# Design review: a minibinder against a redoxin domain-containing protein

The starting design was a 94-residue minibinder that laid a five-stranded sheet and its loops against the target, a redoxin domain-containing protein. All structures and outcomes here were predicted by a model, not observed in experiments.

Target sequence: MTQREIDSYVLTRKDVPGDKISTMAGRTTDGTEMPVTLSTGNLPRISPKGCQHVYENAQHGSAYRQYALADDLLSGRDNVEVALIAYRPADAPKVLADLQAALPRCTAYAGPVDMTEGFEHLQVLPDPHLGDQAVEYGIVEKIDDQEGTLRAPFHFLVVRKGSVIAWFMAQGFPGEAAVLPVDVINAQLAKLP

Starting design: NEIVDSIIKVMEEYGFELVNLNKSSKRFVKLTFVKDTFNSQKVTIMLPKGKLGEEGMLVKFEKNIGGFFRQSHWFRFKGKTLEDLLDFLREKLS

Structure prediction before any mutation:
Amino acid sequence: MTQREIDSYVLTRKDVPGDKISTMAGRTTDGTEMPVTLSTGNLPRISPKGCQHVYENAQHGSAYRQYALADDLLSGRDNVEVALIAYRPADAPKVLADLQAALPRCTAYAGPVDMTEGFEHLQVLPDPHLGDQAVEYGIVEKIDDQEGTLRAPFHFLVVRKGSVIAWFMAQGFPGEAAVLPVDVINAQLAKLP
Amino acid sequence: NEIVDSIIKVMEEYGFELVNLNKSSKRFVKLTFVKDTFNSQKVTIMLPKGKLGEEGMLVKFEKNIGGFFRQSHWFRFKGKTLEDLLDFLREKLS
């Protein structure tokens, strides 16, 4: 699957009336991954090391596009991000299976000391029965500082349809639920081959 | 809202686009900004609905560093003014 084909599956205003779509990240049109320059040149290391799969939840694909939904200013919808990742046909099921195997073992994990986030209370939710293979989970970002503890919830839904994996993420307010809108999920899955 | 408009103006000066304005919380208004550049960036700003100094303003900077990963830092602005937040944003984003 080409980068242009992945980009054609991105939701538009016609698909989700009342939302604005903003591109965030992706591969170039020739399938080259968008370069990420760091002072260290490395991806973050996660503790415990066995939870690296949960943090590195997107694996290398042949085409990739990430976008965000801009809420109509009056709707009050949570921030929603979507990532579409194309794989070789044999790789996509393995990516989902590896994630599913890792999640129950990673109820809490933390990034490097220069990241302020830690993650806790990972909960795998019941099978949503979407696409060919799906996993749904919640996790809480924990921030501790001199002002006390802040807990920001995340909600992830990961759906495989053929050789494409769609990631949905919502981040909620501290102390409140993170909600993925069903209309966004259904609209995106309907556009995938 | 003058507070929200002031924040949007500063963020747009640095190439960020507002992608979410969520008022559904009893405690906070959440603004989400993105910049689709070579190093895709996200800024989340949570404004308390009460007095700004009492609950504090929250700012999260995220940088996409590969795949679905983000490097992130949170900052809190308890006992601070809107001008303190705007000055911080100008310094951090410059």
């Amino acid at each position: 699957m080409t980068q242009r084909e992945i980009d054609s599956y991105v939701l538009t205003r016609k698909d989700v009336p009342g939302d604005k779509i903003s591109t965030m990240a992706g591969r170039t049109t020739d399938g080259t991954e968008m370069p990420v320059t760091l002072s260290t040149g490395n991806l973050p290391r996660i503790s415990p090391k066995g939870c690296q799969h949960v943090y590195e939840n997107a694996q290398h694909g042949s085409a990739y596009r990430q976008y965000a939904l801009a809420d109509d200013l009056l709707s009050g919808r949570d921030n929603v991000e979507v990532a579409l990742i194309a794989y070789r046909p044999a790789d996509a099921p393995k990516v989902l299976a590896d994630l599913q195997a890792a999640l129950p073992r990673c109820t809490a994990y933390a990034g490097p000391v220069d990241m302020t986030e830690g993650f806790e209370h990972l909960q795998v939710l019941p099978d949503p029965h979407l696409g060919d293979q799906a996993v749904e989970y919640g996790i809480v970002e924990k921030i501790d500082d001199q002002e006390g503890t802040l807990r920001a919830p995340f909600h992830f839904l990961v759906v495989r349809k053929g050789s494409v994996i769609a990631w949905f993420m919502a981040q909620g307010f501290p102390g409140e639920a993170a909600v993925l809108p069903v209309d966004v999920i259904n609209a995106q899955l309907a556009k995938l081959p | 809202n003058e507070i929200v408009d002031s924040i949007i103006k500063v963020m747009e000066e640095y190439g960020f686009e507002l992608v979410n304005l969520n008022k559904s919380s009893k405690r906070f208004v959440k603004l989400t900004f993105v910049k689709d550049t070579f190093n895709s960036q996200k800024v989340t700003i949570m404004l308390p609905k009460g007095k700004l100094g009492e609950e504090g303003m929250l700012v999260k900077f995220e940088k996409n560093i590969g795949g679905f990963f983000r490097q992130s830092h949170w900052f809190r602005f308890k006992g601070k003014t809107l001008e303190d937040l705007l000055d911080f944003l100008r310094e951090k984003l410059s």

The binder's first two strands and the loop between them lay beside target G76 to N79 and F173. Binder K42, K60, R70 and R76 formed salt bridges with acidic target residues, while binder F68 and F69 reached toward target W167 and Y55, respectively. Each step mutated the parent sequence, meaning the best design up to that point, and was compared with it.

Step 1. K60M was combined with Q71N. Binder K60, on strand 4, had formed a salt bridge with target E141, while Q71, on strand 5, had no lasting target contact. Predicted binding was weaker. M60 only grazed target E141 and Q171, and N71 remained unengaged. The lost charge pair was the likelier cause, though neither mutation was tested alone.

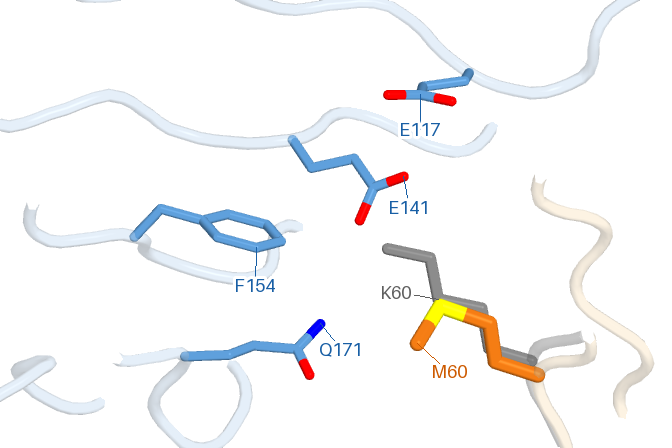
K60M near target E117, E141, F154 and Q171, with the old side chain gray, the new one orange and target residues blue. Throughout, dashed lines are the polar contacts of just the one model drawn; the text counts only contacts that most of the models share.

Step 2. L21F and Q71L altered two peripheral binder residues: L21, on strand 1, had brushed target L73, and Q71 had no regular partner. The modelled interaction was essentially unchanged. F21 skimmed target G76 and L71 rested against target P44, but this added nonpolar contact brought no evident gain.

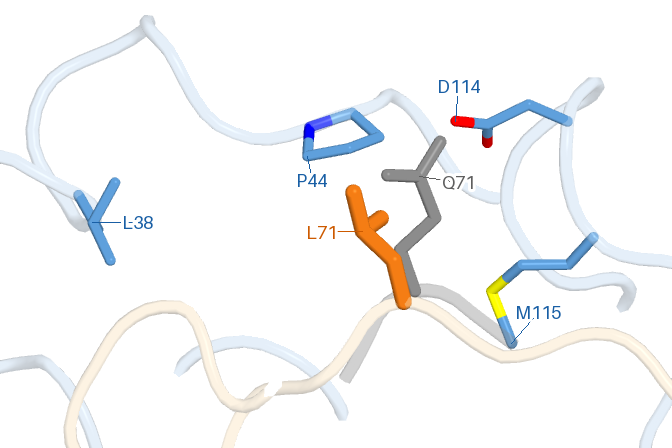
Q71L with target L38, P44, D114 and M115.

Step 3. K23R exchanged one basic side chain for another in a binder loop, where the lysine had just reached target G76. The variant matched the parent sequence in silico. R23 found no stable partner, suggesting that this position contributed little.

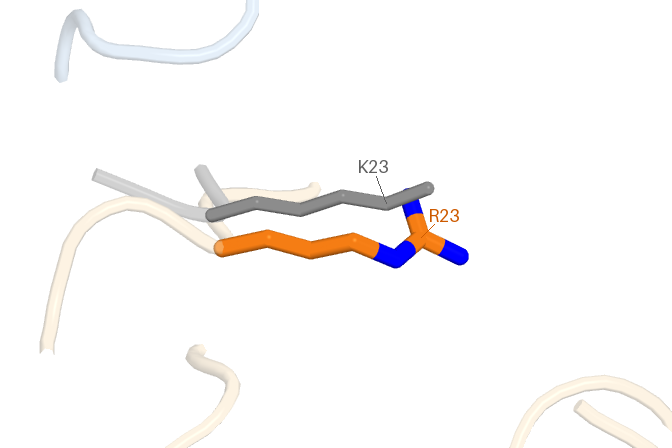
K23R, with no target residue near enough to draw.

Step 4. S40F enlarged a binder loop residue that sat against target M24. Predicted binding stayed about the same. The ring met the same methionine and no other partner, so the site apparently had room for bulk without rewarding it.

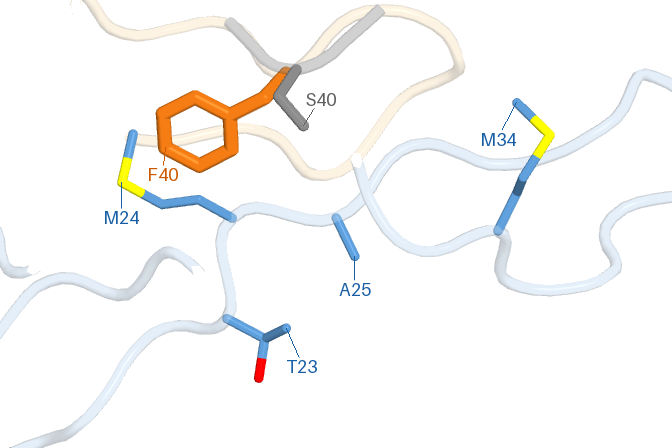
S40F with target T23, M24, A25 and M34.

Step 5. S72N and R76D both fell on binder strand 5. S72 had hydrogen-bonded to target E117; R76 had paired with target D145, leaned on E147 and hydrogen-bonded to the G148 backbone. The modelled interaction got much weaker. N72 bonded to both target E117 and E141, but D76 gave up the arginine's interactions and put a negative charge beside target E147. Trading attraction for repulsion probably dominated, although the mutations were not separated.

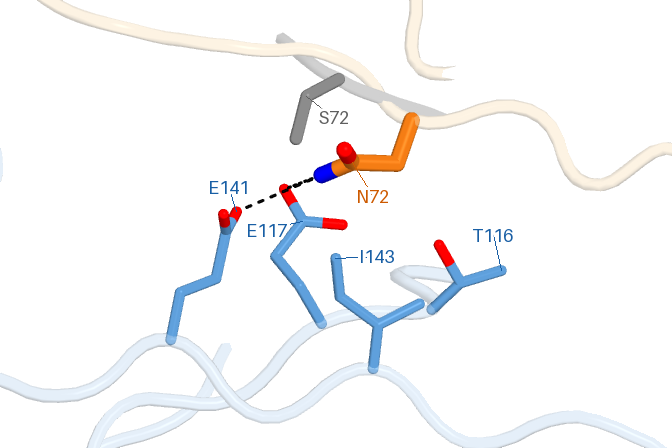
S72N with target T116, E117, E141 and I143.

Step 6. S25E replaced a binder loop serine that touched target F173 and hydrogen-bonded to target E176. The mutation was predicted to destabilize the complex. E25 lost both contacts and placed its carboxylate near that of target E176, and the binder's N22 and K30 lost contacts too. Repulsion between the acids plausibly unsettled the whole patch.

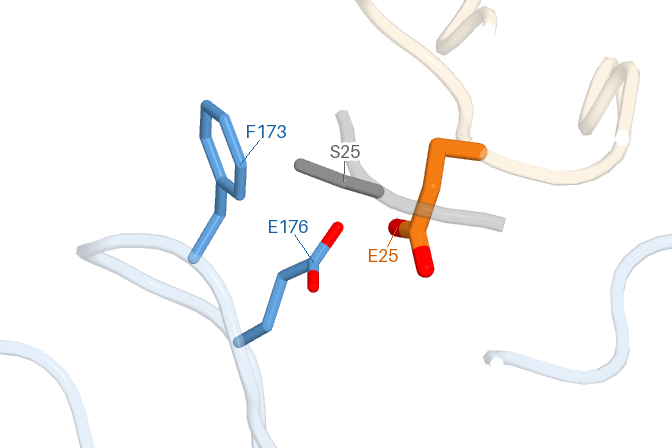
S25E with target F173 and E176.

Step 7. N22L changed a strand 1 residue of the binder that hydrogen-bonded to target D78 and the G76 backbone while nestling against R77 and F173. This variant underperformed in silico. Leucine filled the same site without those hydrogen bonds, and binder N20 lost its bond to the target R77 backbone. The loop seemed to need a polar partner as well as a good fit.

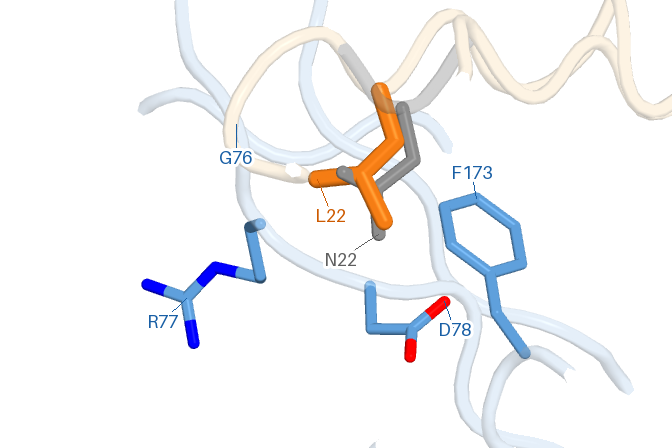
N22L with target G76, R77, D78 and F173.

Step 8. K42A came with R76F. Binder K42, on strand 3, had contacted target M24 and paired with E81, while R76 held the salt bridge to target D145. Together the mutations were predicted to weaken binding. A42 no longer reached the target, and F76 lay against target D145 and E147 with no charge to complement them. Either lost salt bridge, or both, could have been responsible.

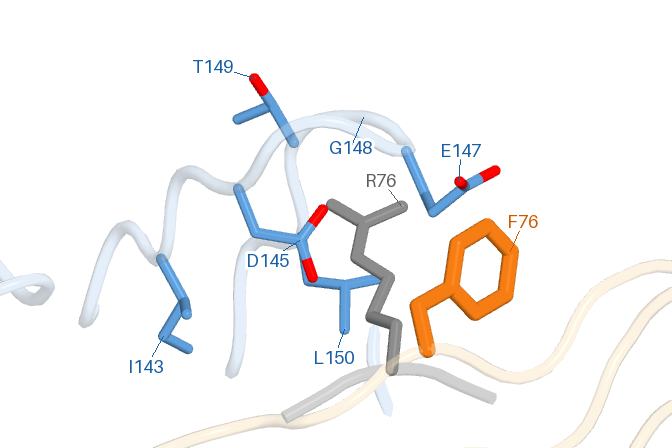
R76F with target I143, D145, E147, G148, T149 and L150.

Step 9. K23A shortened the binder lysine at the fringe of target G76. There was no appreciable change in predicted binding. A23 made only glancing contact with target S75. Since arginine had also been neutral, neither length nor charge appeared important here.

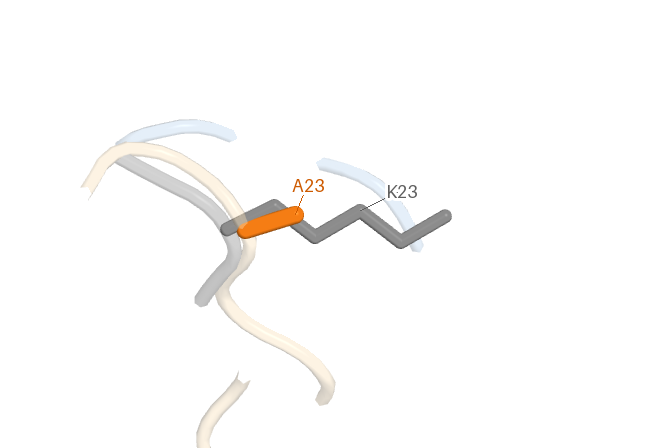
K23A, with no target residue within drawing range.

Step 10. V34E and F68Y were introduced together. Binder V34, on strand 2, had touched target M24, and the loop residue F68 had sat among target N57, Q66, A83 and W167. The modelled interaction got weaker. E34 hydrogen-bonded to target S22, and Y68 to the backbones of target E81 and W167, while binder F69 lost contact with target L43. The new bonds may not have repaid the cost of stripping water from polar groups, but the effect could not be assigned to either mutation.

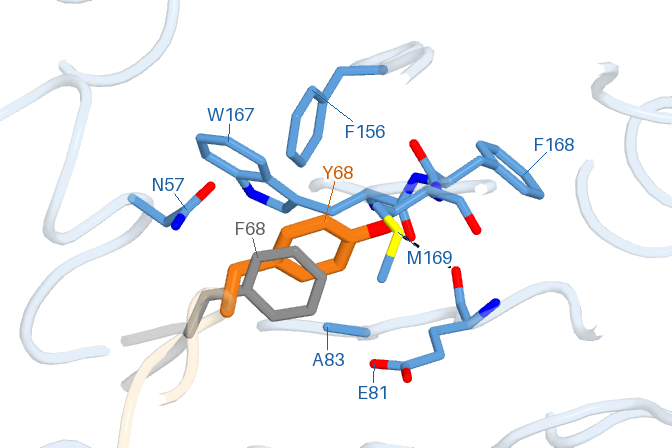
F68Y with target N57, E81, A83, F156, W167 and M169.

Step 11. K30L replaced a lysine on binder strand 2 that lay along target F173 and hydrogen-bonded to the Q171 backbone. Binding was predicted to be weaker. L30 kept the ring contact but not the hydrogen bond, and its shorter, branched side chain may have fitted too poorly to compensate.

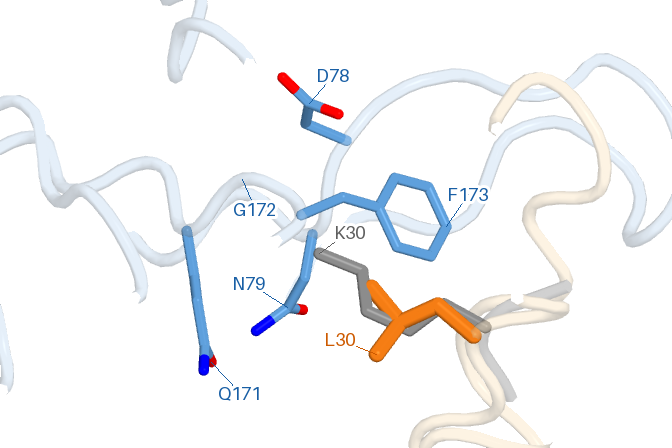
K30L with target D78, N79, Q171, G172 and F173.

Step 12. K30M changed the same lysine, accompanied by M46F on strand 3, where the binder methionine had rested on target P174. The pair was predicted to stabilize the complex and was carried forward as the new parent sequence. M30 stayed against target F173, and F46 contacted both F173 and P174. Binder F28 also reached target P174, and binder L21 met target L74. The Q171 hydrogen bond was again absent, so it was evidently dispensable in this setting. Fuller nonpolar coverage of target F173 and P174 was a plausible explanation, but neither mutation could be credited alone.

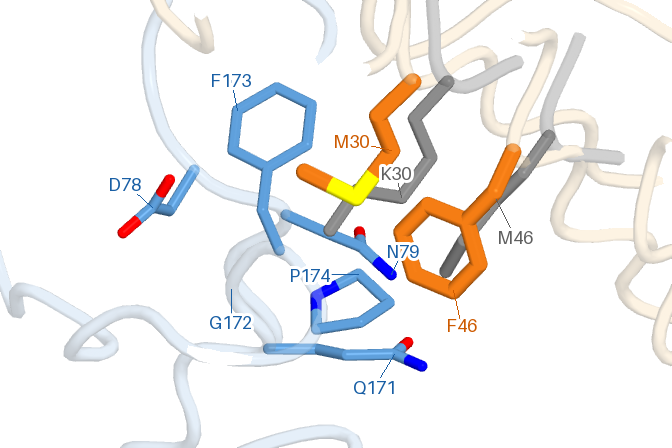
K30M and M46F with target D78, N79, Q171, G172, F173 and P174.

Step 13. F28Y was paired with R70F. Binder F28, on strand 2, had covered target F173 and P174, and the loop residue R70 had formed a salt bridge with target E81. The variant performed on a par with the parent sequence in silico. Y28 kept the same partners, so the hydroxyl seemed tolerated. F70 lost the salt bridge, while its backbone hydrogen-bonded to target Y55.

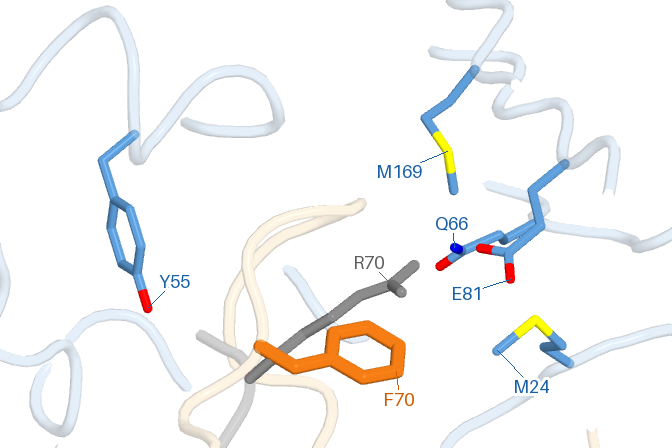
R70F with target M24, Y55, Q66, E81 and M169.

Step 14. R70F was next made alone, again replacing the binder arginine paired with target E81. Predicted binding held level. The backbone bond to target Y55 reappeared. It may have offset the lost salt bridge, or binder K42 may have sufficed as a partner for target E81.

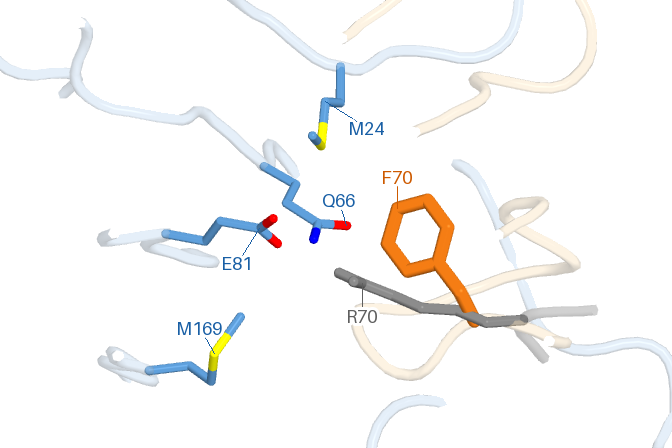
R70F with target M24, Q66, E81 and M169.

Step 15. V19I added a methyl group on binder strand 1, where the valine sat against target A70 and shared a backbone hydrogen bond with target D71. The modelled interaction got stronger, and the mutation joined the parent sequence. I19 had the same partners, so the contacts did not explain the gain. Isoleucine may have filled the space more snugly while keeping the beta-branching that suits a strand.

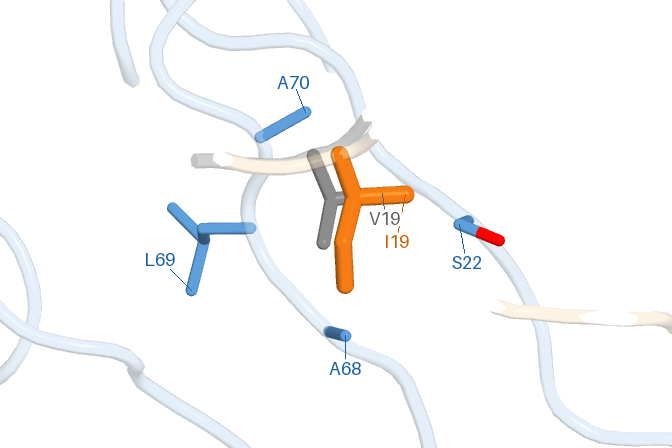
V19I with target S22, A68, L69 and A70.

Step 16. G66N gave a side chain to a binder loop glycine that had lightly touched target L38. The predicted stability of the complex was about the same. N66 hydrogen-bonded to the target S39 backbone and contacted L43, gains perhaps offset by losing glycine's conformational freedom.

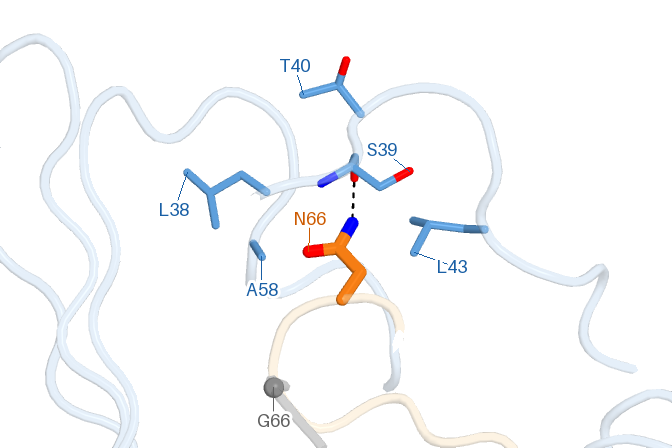
G66N, with the old binder overlaid on the new pose, beside target L38, S39, T40, L43 and A58.

Step 17. R70F and R76L replaced the binder arginines paired with target E81 and D145, respectively. The combination was predicted to weaken binding. F70 only brushed target Q66 and E81, and L76 touched target E147 without any salt bridge. R70F alone had been neutral, which pointed toward R76L, although that test preceded V19I and showed a bond to target Y55 not seen here.

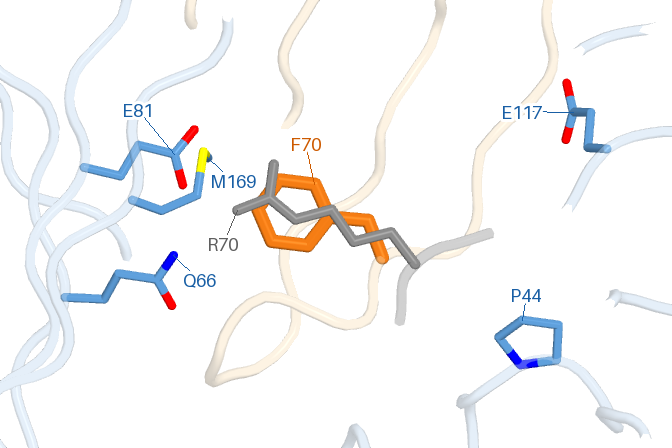
R70F with target P44, Q66, E81, E117 and M169.

The best design overall came from step 15 and carried V19I, K30M and M46F. Its interface was confidently modelled, and its predicted binding was much stronger than that of the starting design.

Final design: NEIVDSIIKVMEEYGFELINLNKSSKRFVMLTFVKDTFNSQKVTIFLPKGKLGEEGMLVKFEKNIGGFFRQSHWFRFKGKTLEDLLDFLREKLS

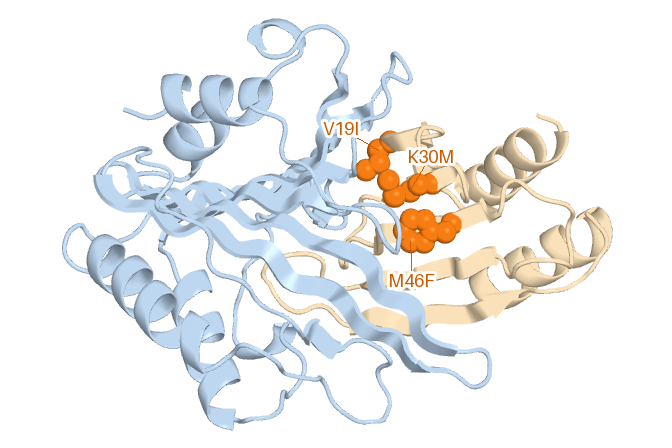
The final complex, with the target pale blue, the binder pale orange and side chains that differ from the start shown as orange spheres.

For this target, the predictions favored nonpolar coverage of target F173 and P174, supplied by binder F28, M30 and F46, and isoleucine at binder position 19 against target A70. Beside these, they favored neutral hydrogen-bonding side chains: binder N22 at the target G76 to D78 loop and binder S25 at target E176. Binder F68, F69 and W74 supplied further aromatic contacts, though none was tested in isolation.

The predictions also favored keeping binder R76 opposite target D145, since every variant lacking it underperformed, albeit always with a second mutation. Thinner evidence supported binder K60 opposite target E141 and binder K42 opposite target E81. Binder positions 23, 40, 66 and 70 tolerated the substitutions tried singly. The changes to avoid, on these predictions, were acids facing target E147 or E176, leucine at binder position 22 or on its own at 30, and the combination of V34E with F68Y.